Mutating a nanobody against a bacterial DUF2442 domain

The target is a bacterial DUF2442 domain-containing protein, with the sequence: MYIVEPWIVTVVRPLMGRTLEVEFRDGTTGSIDLHELIYSSDAGVFEALRDDDEFARVYIEHGAVTWPCGVDLAPDGMWAEITGKDPFEV

The starting nanobody, numbered sequentially along its chain rather than by an antibody scheme, is: QVQLQESGGGLVQAGGSLRLSCAASAALKLFRKYGWYRQAPGKERAAAAAASRSGGTVAADSVKGRFTISRDNAKNTVYLQMNSLKPEDTAVYYCAAVRLFQSEYDYWGQGTQVTVSS

This is the structural model for those sequences.
Amino acid sequence: MYIVEPWIVTVVRPLMGRTLEVEFRDGTTGSIDLHELIYSSDAGVFEALRDDDEFARVYIEHGAVTWPCGVDLAPDGMWAEITGKDPFEV
Amino acid sequence: QVQLQESGGGLVQAGGSLRLSCAASAALKLFRKYGWYRQAPGKERAAAAAASRSGGTVAADSVKGRFTISRDNAKNTVYLQMNSLKPEDTAVYYCAAVRLFQSEYDYWGQGTQVTVSS
Repeated sequence: MYIVEPWIVTVVRPLMGRTLEVEFRDGTTGSIDLHELIYSSDAGVFEALRDDDEFARVYIEHGAVTWPCGVDLAPDGMWAEITGKDPFEV
Repeated sequence: QVQLQESGGGLVQAGGSLRLSCAASAALKLFRKYGWYRQAPGKERAAAAAASRSGGTVAADSVKGRFTISRDNAKNTVYLQMNSLKPEDTAVYYCAAVRLFQSEYDYWGQGTQVTVSS
């Protein structure tokens, strides 16, 4: 079956250790570990997610994992990491 | 803020080889994909070669078989090996990267000039 934009996020749940549980439009599920990204010396915008309350307030906006502080994740990038199927273009 | 710095450009005769380097200020494992773009005089910037975090690589048809992208994680450096160079490869070459779980090439180097003489 062909699914248009299979990486649209349909469910997100924050877990311990700066980890998310996610489900995509195509039914794929997986865990996304953000700890290294958030706590790196070059975290940039992700520094805001070092706050426990901010991390916990994650939600879905327009098919993307989003936080109230304005940080979001690219659904296709998340889907690619979980499935190993990179929709890569040159 | 992540910074990318290219080096290794210069003048080379047709048929020659050159290796470009791109030093990153952050660990390469924090990028979803990275690549090399080039802009020839009077033309729009175009992709030359790219690699994903999973190890897949792609190259533009015009450089396929001649250019190879690679990396050294210990040095946080991405490389472009350019072989069998042609005058039409003359361009400013840019290193670019997409951070993990992001979608856009938000990190760009300043560019390095490659000139291939006949």

Every structure and binding outcome described here comes from prediction, and none has been measured.

The first mutant, F101I, alters CDR3, where the binder's Phe101 lies against Ile32, Leu34, Leu73, Met78 and Glu81 of the target and forms a backbone hydrogen bond with Ala74. Predicted binding deteriorates versus the parent sequence. The mutant cannot be placed reliably on the target, which suggests that a shorter, branched side chain fills this largely hydrophobic site less well than a ring.

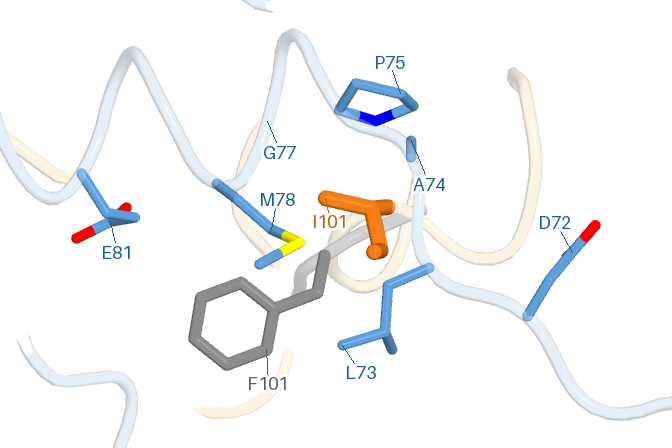
F101I near the target's Leu73, Ala74, Met78 and Glu81, with the old side chain in gray, the new one in orange and target residues in blue. Here and below, any dashes link polar atoms that lie close in one sampled model; the text follows the consensus of the predictions, so the two can differ.

K33R/S54F changes Lys33 in CDR1, which rests on the target's Phe88, and Ser54 in CDR2, which has no lasting contact. With these swapped in, the nanobody ends up a far stronger predicted binder and becomes the parent sequence. Arg33 keeps Phe88 and adds a salt bridge to Asp76, while Phe54 covers Ala80, Gly84 and Asp86. Elsewhere, the binder's Ser103 gains a hydrogen bond to Asp72, and its Arg99 releases Leu37 and Ala43. Both charge pairing and newly buried surface may contribute.

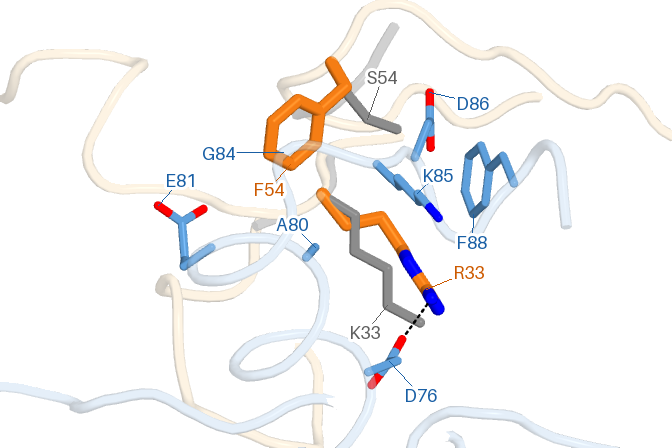
K33R/S54F with the target's Asp76, Ala80, Gly84, Asp86 and Phe88.

In CDR2, G56V/T57S replaces Gly56, whose backbone hydrogen-bonds to the target's Asp86, and Thr57, which grazes Phe88. The prediction is a large regression from the parent sequence. No convincing complex emerges. Valine may disfavor a backbone shape that glycine adopts easily, although the two mutations are not separated.

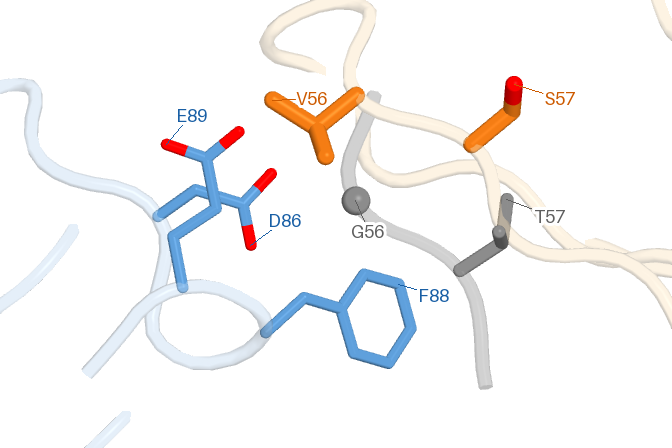
G56V/T57S beside the target's Asp86, Phe88 and Glu89.

A51M/T57L/V58L concerns three CDR2 residues near the target's Phe88, which Val58 leans on and Ala51 and Thr57 only brush. By the model's reckoning, this mutant binds about as well as the parent sequence, which is retained. The contacts are unchanged, so the added hydrophobic bulk apparently finds little more to cover.

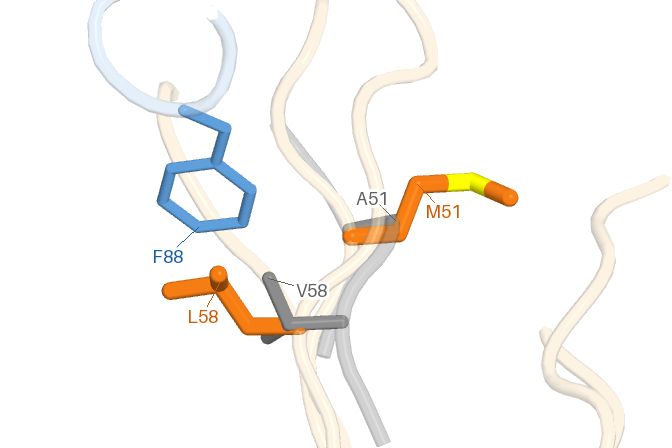
A51M and V58L around the target's Phe88.

A51G/V58K/Q102M revisits Ala51 and Val58, both beside the target's Phe88, and adds Gln102 of CDR3, which touches Phe46. Predicted binding improves over the parent sequence, and all three mutations are carried forward. Gly51 and Lys58 meet Phe88 much as before, while Met102 reaches Leu37 as well as Phe46. Methionine plausibly suits these nonpolar neighbors better than an amide, but its share of the gain is not isolated.

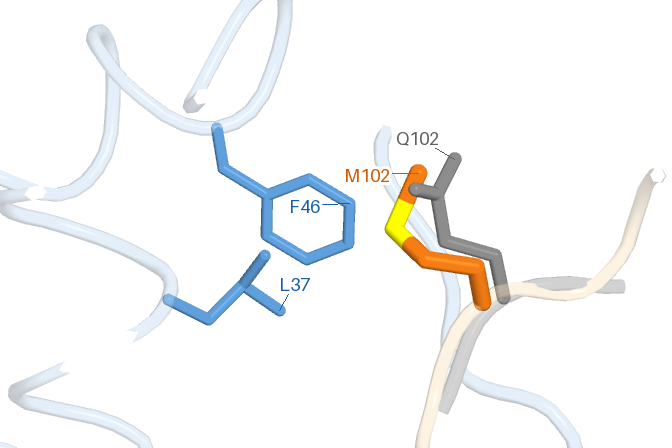
Q102M with the target's Leu37 and Phe46.

R32N/A50N/S52R alters Arg32, which forms a salt bridge to the target's Asp76, Ala50, which contacts Phe88, and Ser52, which contacts Phe88 and hydrogen-bonds to Asp86. Making these swaps leaves a far weaker binder in the prediction. Its position on the target is uncertain, perhaps because a charge pair is removed while two small residues beside Phe88 are enlarged.

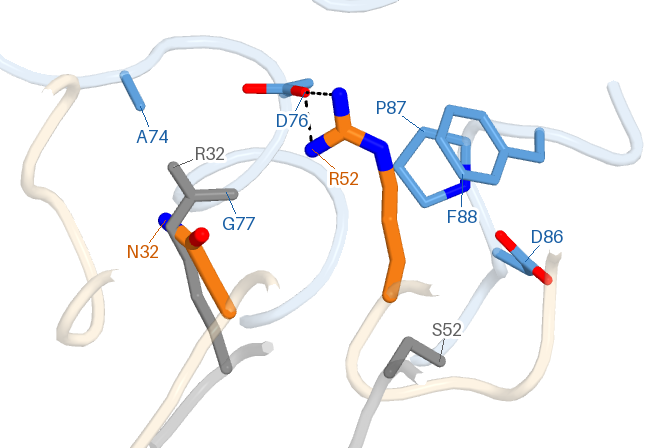
R32N and S52R near the target's Asp76, Asp86 and Phe88.

R33W replaces the arginine that bridges to the target's Asp76 and lies on Phe88. The computed result is a steep step back from the parent sequence. Trp33 still touches Phe88 but cannot form the salt bridge, implying that aromatic contact does not compensate for its loss.

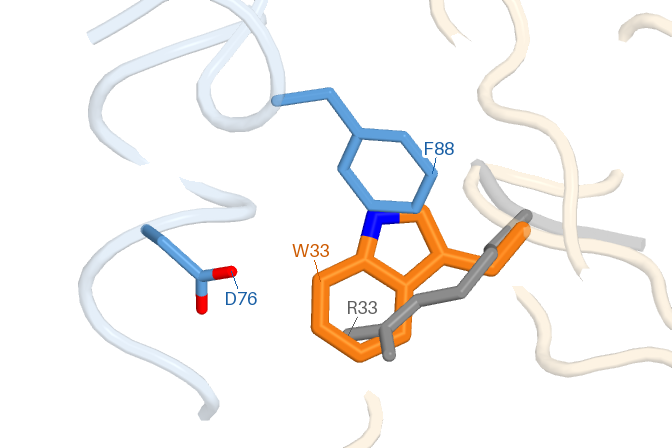
R33W with the target's Asp76 and Phe88.

A50M/G51N/G56I enlarges Ala50, which sits against the target's Phe88, Gly51, which skims it, and Gly56, the backbone partner of Asp86. The model rates this mutant a much weaker binder than the parent sequence. It finds no dependable binding mode, and crowding or backbone strain in CDR2 is a likely cause.

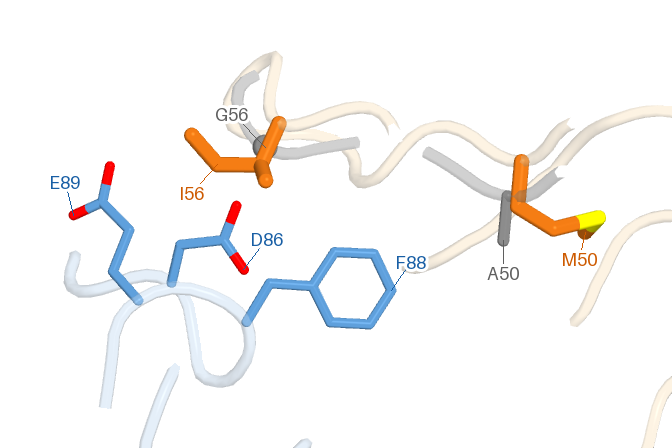
A50M and G56I near the target's Asp86, Phe88 and Glu89.

S52Y changes only the serine that hydrogen-bonds to the target's Asp86 and touches Phe88. Predicted binding deteriorates sharply versus the parent sequence. Tyr52 lies against both residues without the hydrogen bond, and the binder also loses the contacts from Ala50 to Phe88 and from Ser103 to Asp72. The ring probably needs more room than this site offers.

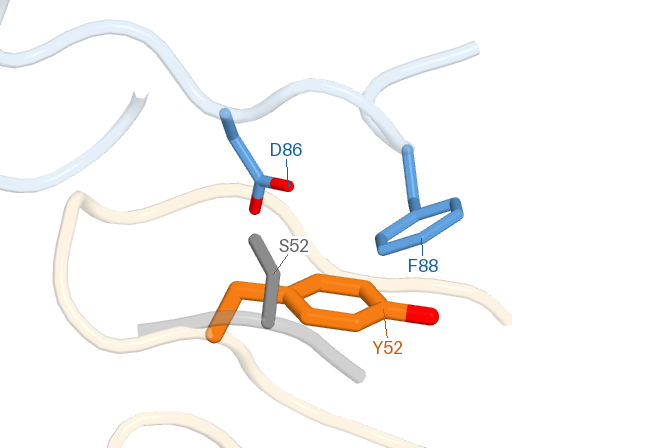
S52Y with the target's Asp86 and Phe88.

Y107G removes a CDR3 side chain that rests on the target's Asp42 and hydrogen-bonds to it. With glycine swapped in, the nanobody is expected to bind more weakly. Gly107 makes no persistent contact, Arg33 loses its salt bridge to Asp76, and Leu100 leaves Glu81. The tyrosine may therefore help to seat the whole binder.

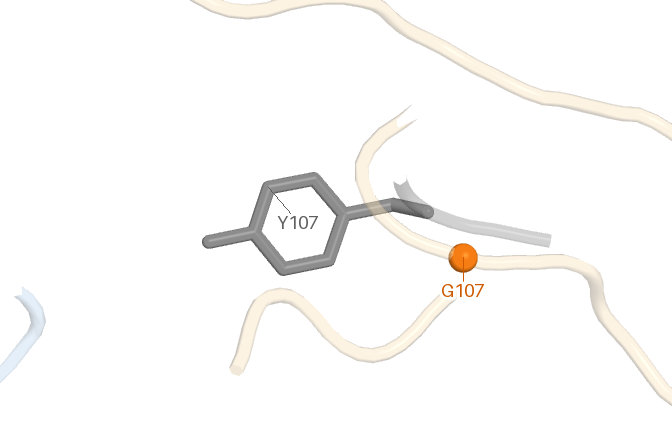
Y107G, with no target residue close enough to be drawn.

F54M/G55H/F101L replaces Phe54, which covers the target's Ala80, Gly84 and Asp86, Gly55, which grazes Asp86, and Phe101, which occupies the site around Ile32, Leu34 and Met78. Against the target, this is a large predicted regression. No well-defined complex results. As with F101I, an aliphatic residue may substitute poorly for the ring, though the CDR2 mutations could matter as much.

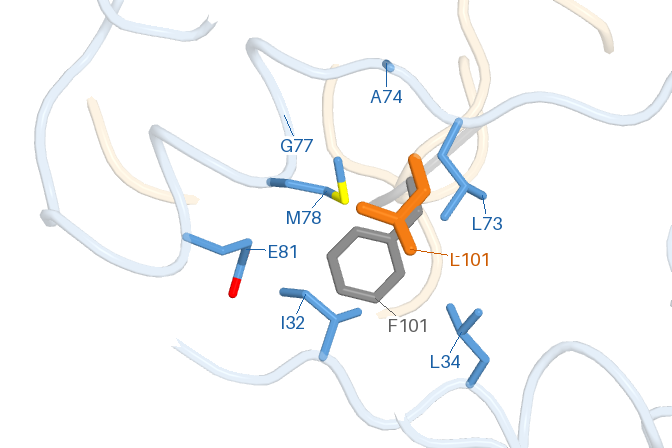
F101L among the target's Ile32, Leu34, Met78 and Glu81.

G51P places proline where the binder's glycine lightly touches the target's Phe88. By the model's reckoning, the mutant is far weaker than the parent sequence. It has no reliable placement. Since alanine and methionine were accommodated here, proline's restricted backbone and missing amide hydrogen are likelier causes than size.

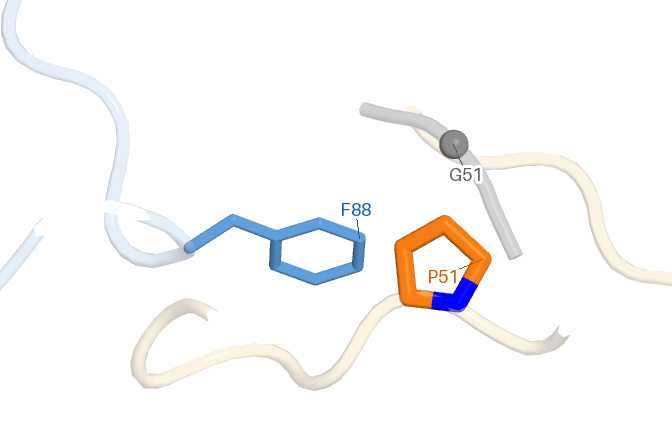
G51P near the target's Phe88.

A50F/L100H changes Ala50, against the target's Phe88, and Leu100 of CDR3, against Glu81. Computed binding falls far below that of the parent sequence. Phe50 keeps Phe88, His100 adds a hydrogen bond to Glu81, and Ser103 gains one to the Ala74 backbone, while the binder's Arg53 stops leaning on Glu81. These contacts do not readily explain the loss, although position 50 has again been enlarged.

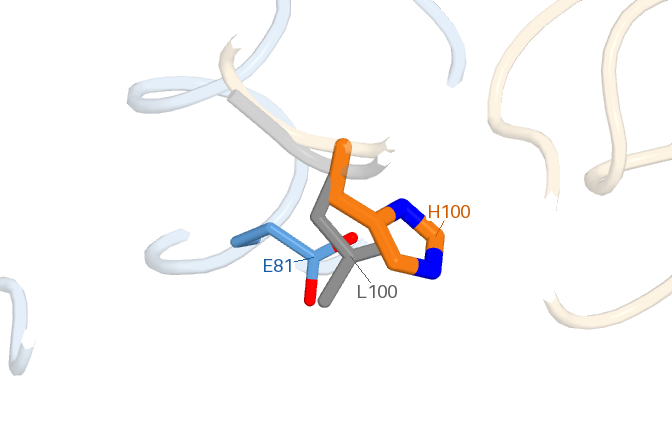
L100H with the target's Glu81.

S52R/K58T replaces two binder residues that touch the target's Phe88, with Ser52 also hydrogen-bonding to Asp86. These swaps yield a much weaker predicted binder. The model cannot settle on a complex. Arginine might seem suited to Asp86, but the result for S52Y suggests there is little space for it.

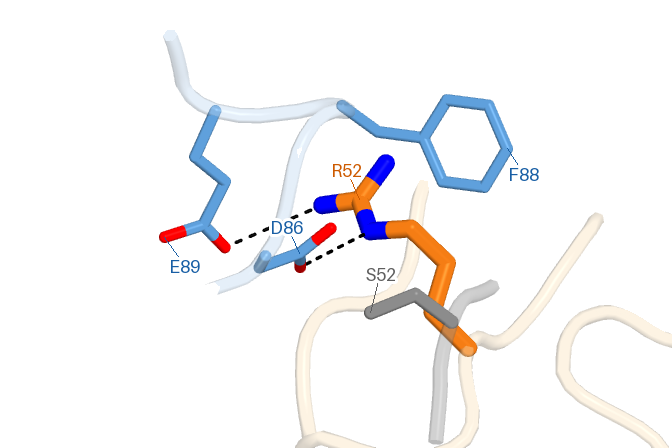
S52R near the target's Asp86, Phe88 and Glu89.

S52K/L100K puts lysines at Ser52, the partner of the target's Asp86 and Phe88, and at Leu100, beside Glu81. The prediction is a major regression from the parent sequence. Lys100 forms a salt bridge with Glu81, Lys52 reaches Val90 and the backbone of Asp86 and Phe88, and Phe54 picks up Lys85. However, Arg33 and Ala50 lose Phe88, and Arg53 no longer rests on Glu81. The new interactions appear to come at the expense of the existing fit.

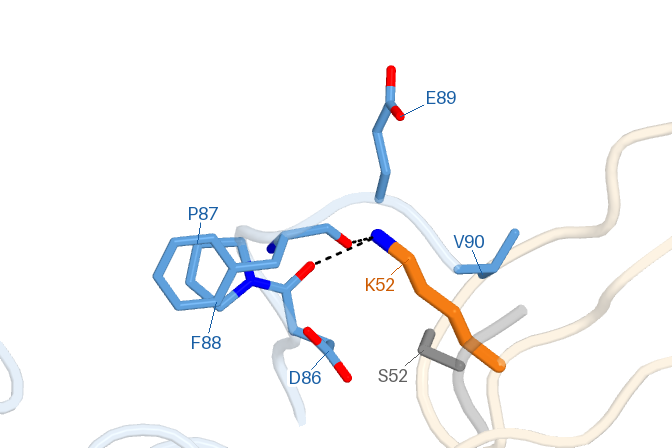
S52K with the target's Asp86, Phe88 and Val90.

K58V restores the original valine where Lys58 lies on the target's Phe88. The model judges it about as good a binder as the parent sequence, which keeps its lysine. Val58 makes the same contact, so the earlier gain probably came from A51G, Q102M or both.

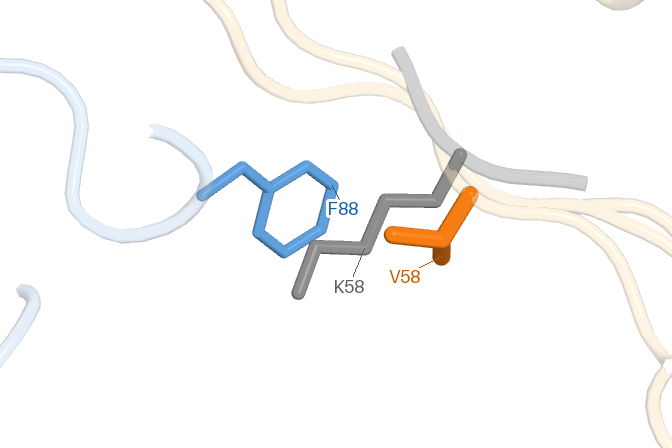
K58V beside the target's Phe88.

Y34V changes a CDR1 tyrosine that has no stable contact with the target. Predicted binding improves over the parent sequence, and the mutation is carried forward. Val34 has no stable contact either, so the interface offers no explanation, and an effect on the binder's own loops is only a possibility.

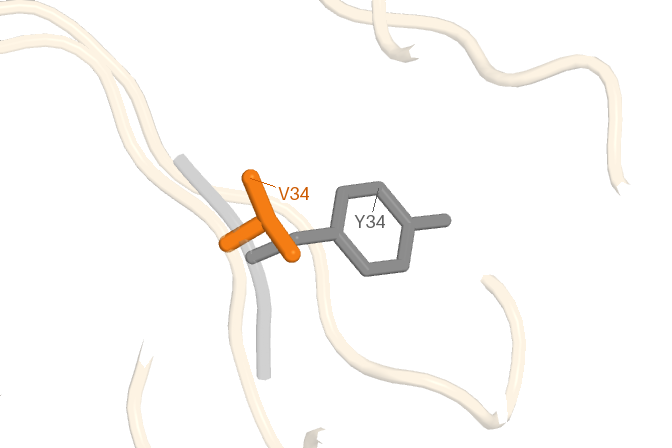
Y34V, with no target residue within drawing distance.

F54S returns to serine the residue covering the target's Ala80, Gly84 and Asp86. With this swap, the nanobody ends up far weaker in the prediction. Ser54 only skims Gly84 and Asp86, Arg33 loses its salt bridge, and Ser52 and Gly56 lose their hydrogen bonds to Asp86. New contacts from the binder's Val2, Leu30 and Arg32 do not compensate. The ring thus seems to secure its neighbors' interactions as well as its own.

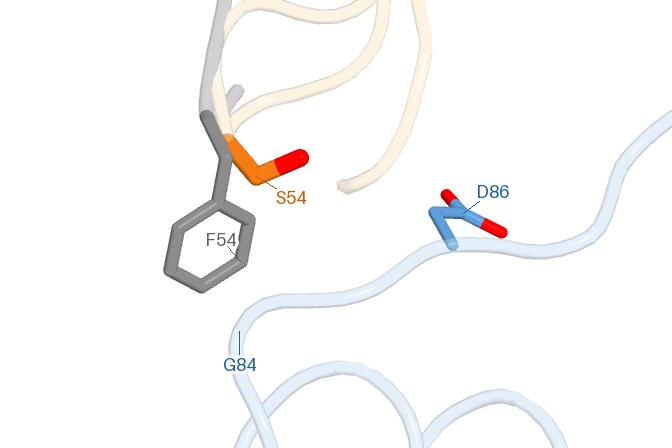
F54S with the target's Gly84 and Asp86.

L100Y/M102D/Y107K alters three CDR3 residues, with Leu100 touching the target's Glu81, Met102 touching Phe46, and Tyr107 hydrogen-bonding to Asp42. This is a large computed regression from the parent sequence. Tyr100 and Asp102 keep the same neighbors, and Lys107 forms a salt bridge to Asp42. Placing a carboxylate against Phe46 is a plausible cost, though no single mutation can be blamed.

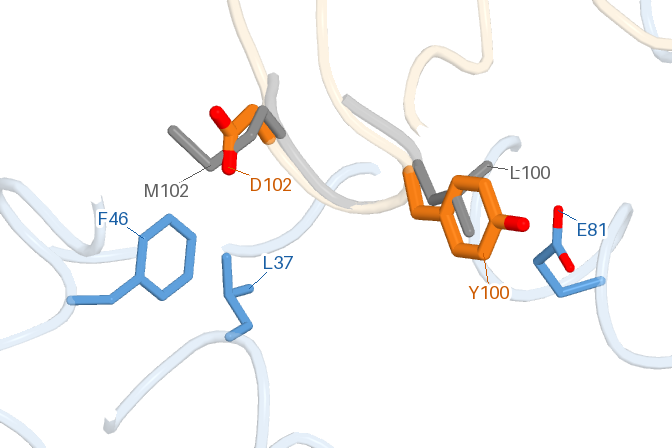
L100Y and M102D with the target's Leu37, Phe46 and Glu81.

The best design overall carries K33R/Y34V/A51G/S54F/V58K/Q102M and is predicted to bind far better than the starting nanobody, with a confidently modelled interface. Its sequence is: QVQLQESGGGLVQAGGSLRLSCAASAALKLFRRVGWYRQAPGKERAAAAAGSRFGGTKAADSVKGRFTISRDNAKNTVYLQMNSLKPEDTAVYYCAAVRLFMSEYDYWGQGTQVTVSS

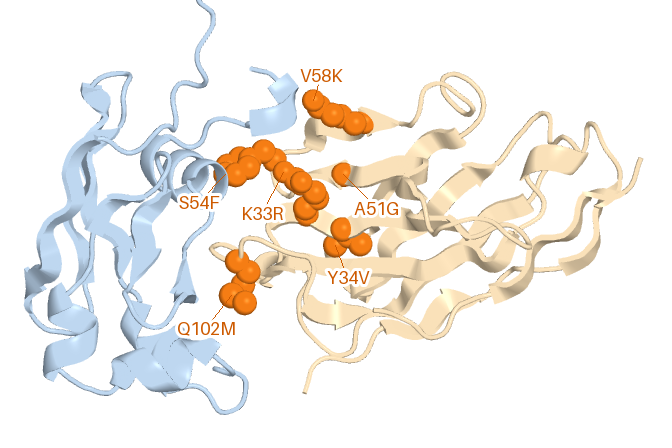
The final complex, with the target in pale blue, the binder in pale orange and side chains that differ from the start as orange spheres.

Against this target, the predictions favor two aromatic anchors on the binder, Phe101 in the hydrophobic site formed by Ile32, Leu34 and Met78, and Phe54 over Ala80, Gly84 and Asp86. They favor Arg33 paired with the target's Asp76, Tyr107 hydrogen-bonded to Asp42 and, less certainly, a nonpolar residue at binder position 102 against Phe46. The binder's Arg32 and Arg53 supply further salt bridges to Asp76 and Glu81. Near the target's Asp86 and Phe88, the preference is for small residues, namely Ala50, Ser52 and Gly56, while position 58 accepts valine, leucine or lysine. Valine is preferred to tyrosine at position 34 for reasons that remain unclear. The predictions argue against replacing either anchor, enlarging Ser52 or placing proline at position 51, and, from combined mutants only, against enlarging Ala50 or Gly56 or replacing Leu100. Although the target's surface is acidic, an added positive charge is no assurance of better predicted binding when it disturbs the surrounding fit.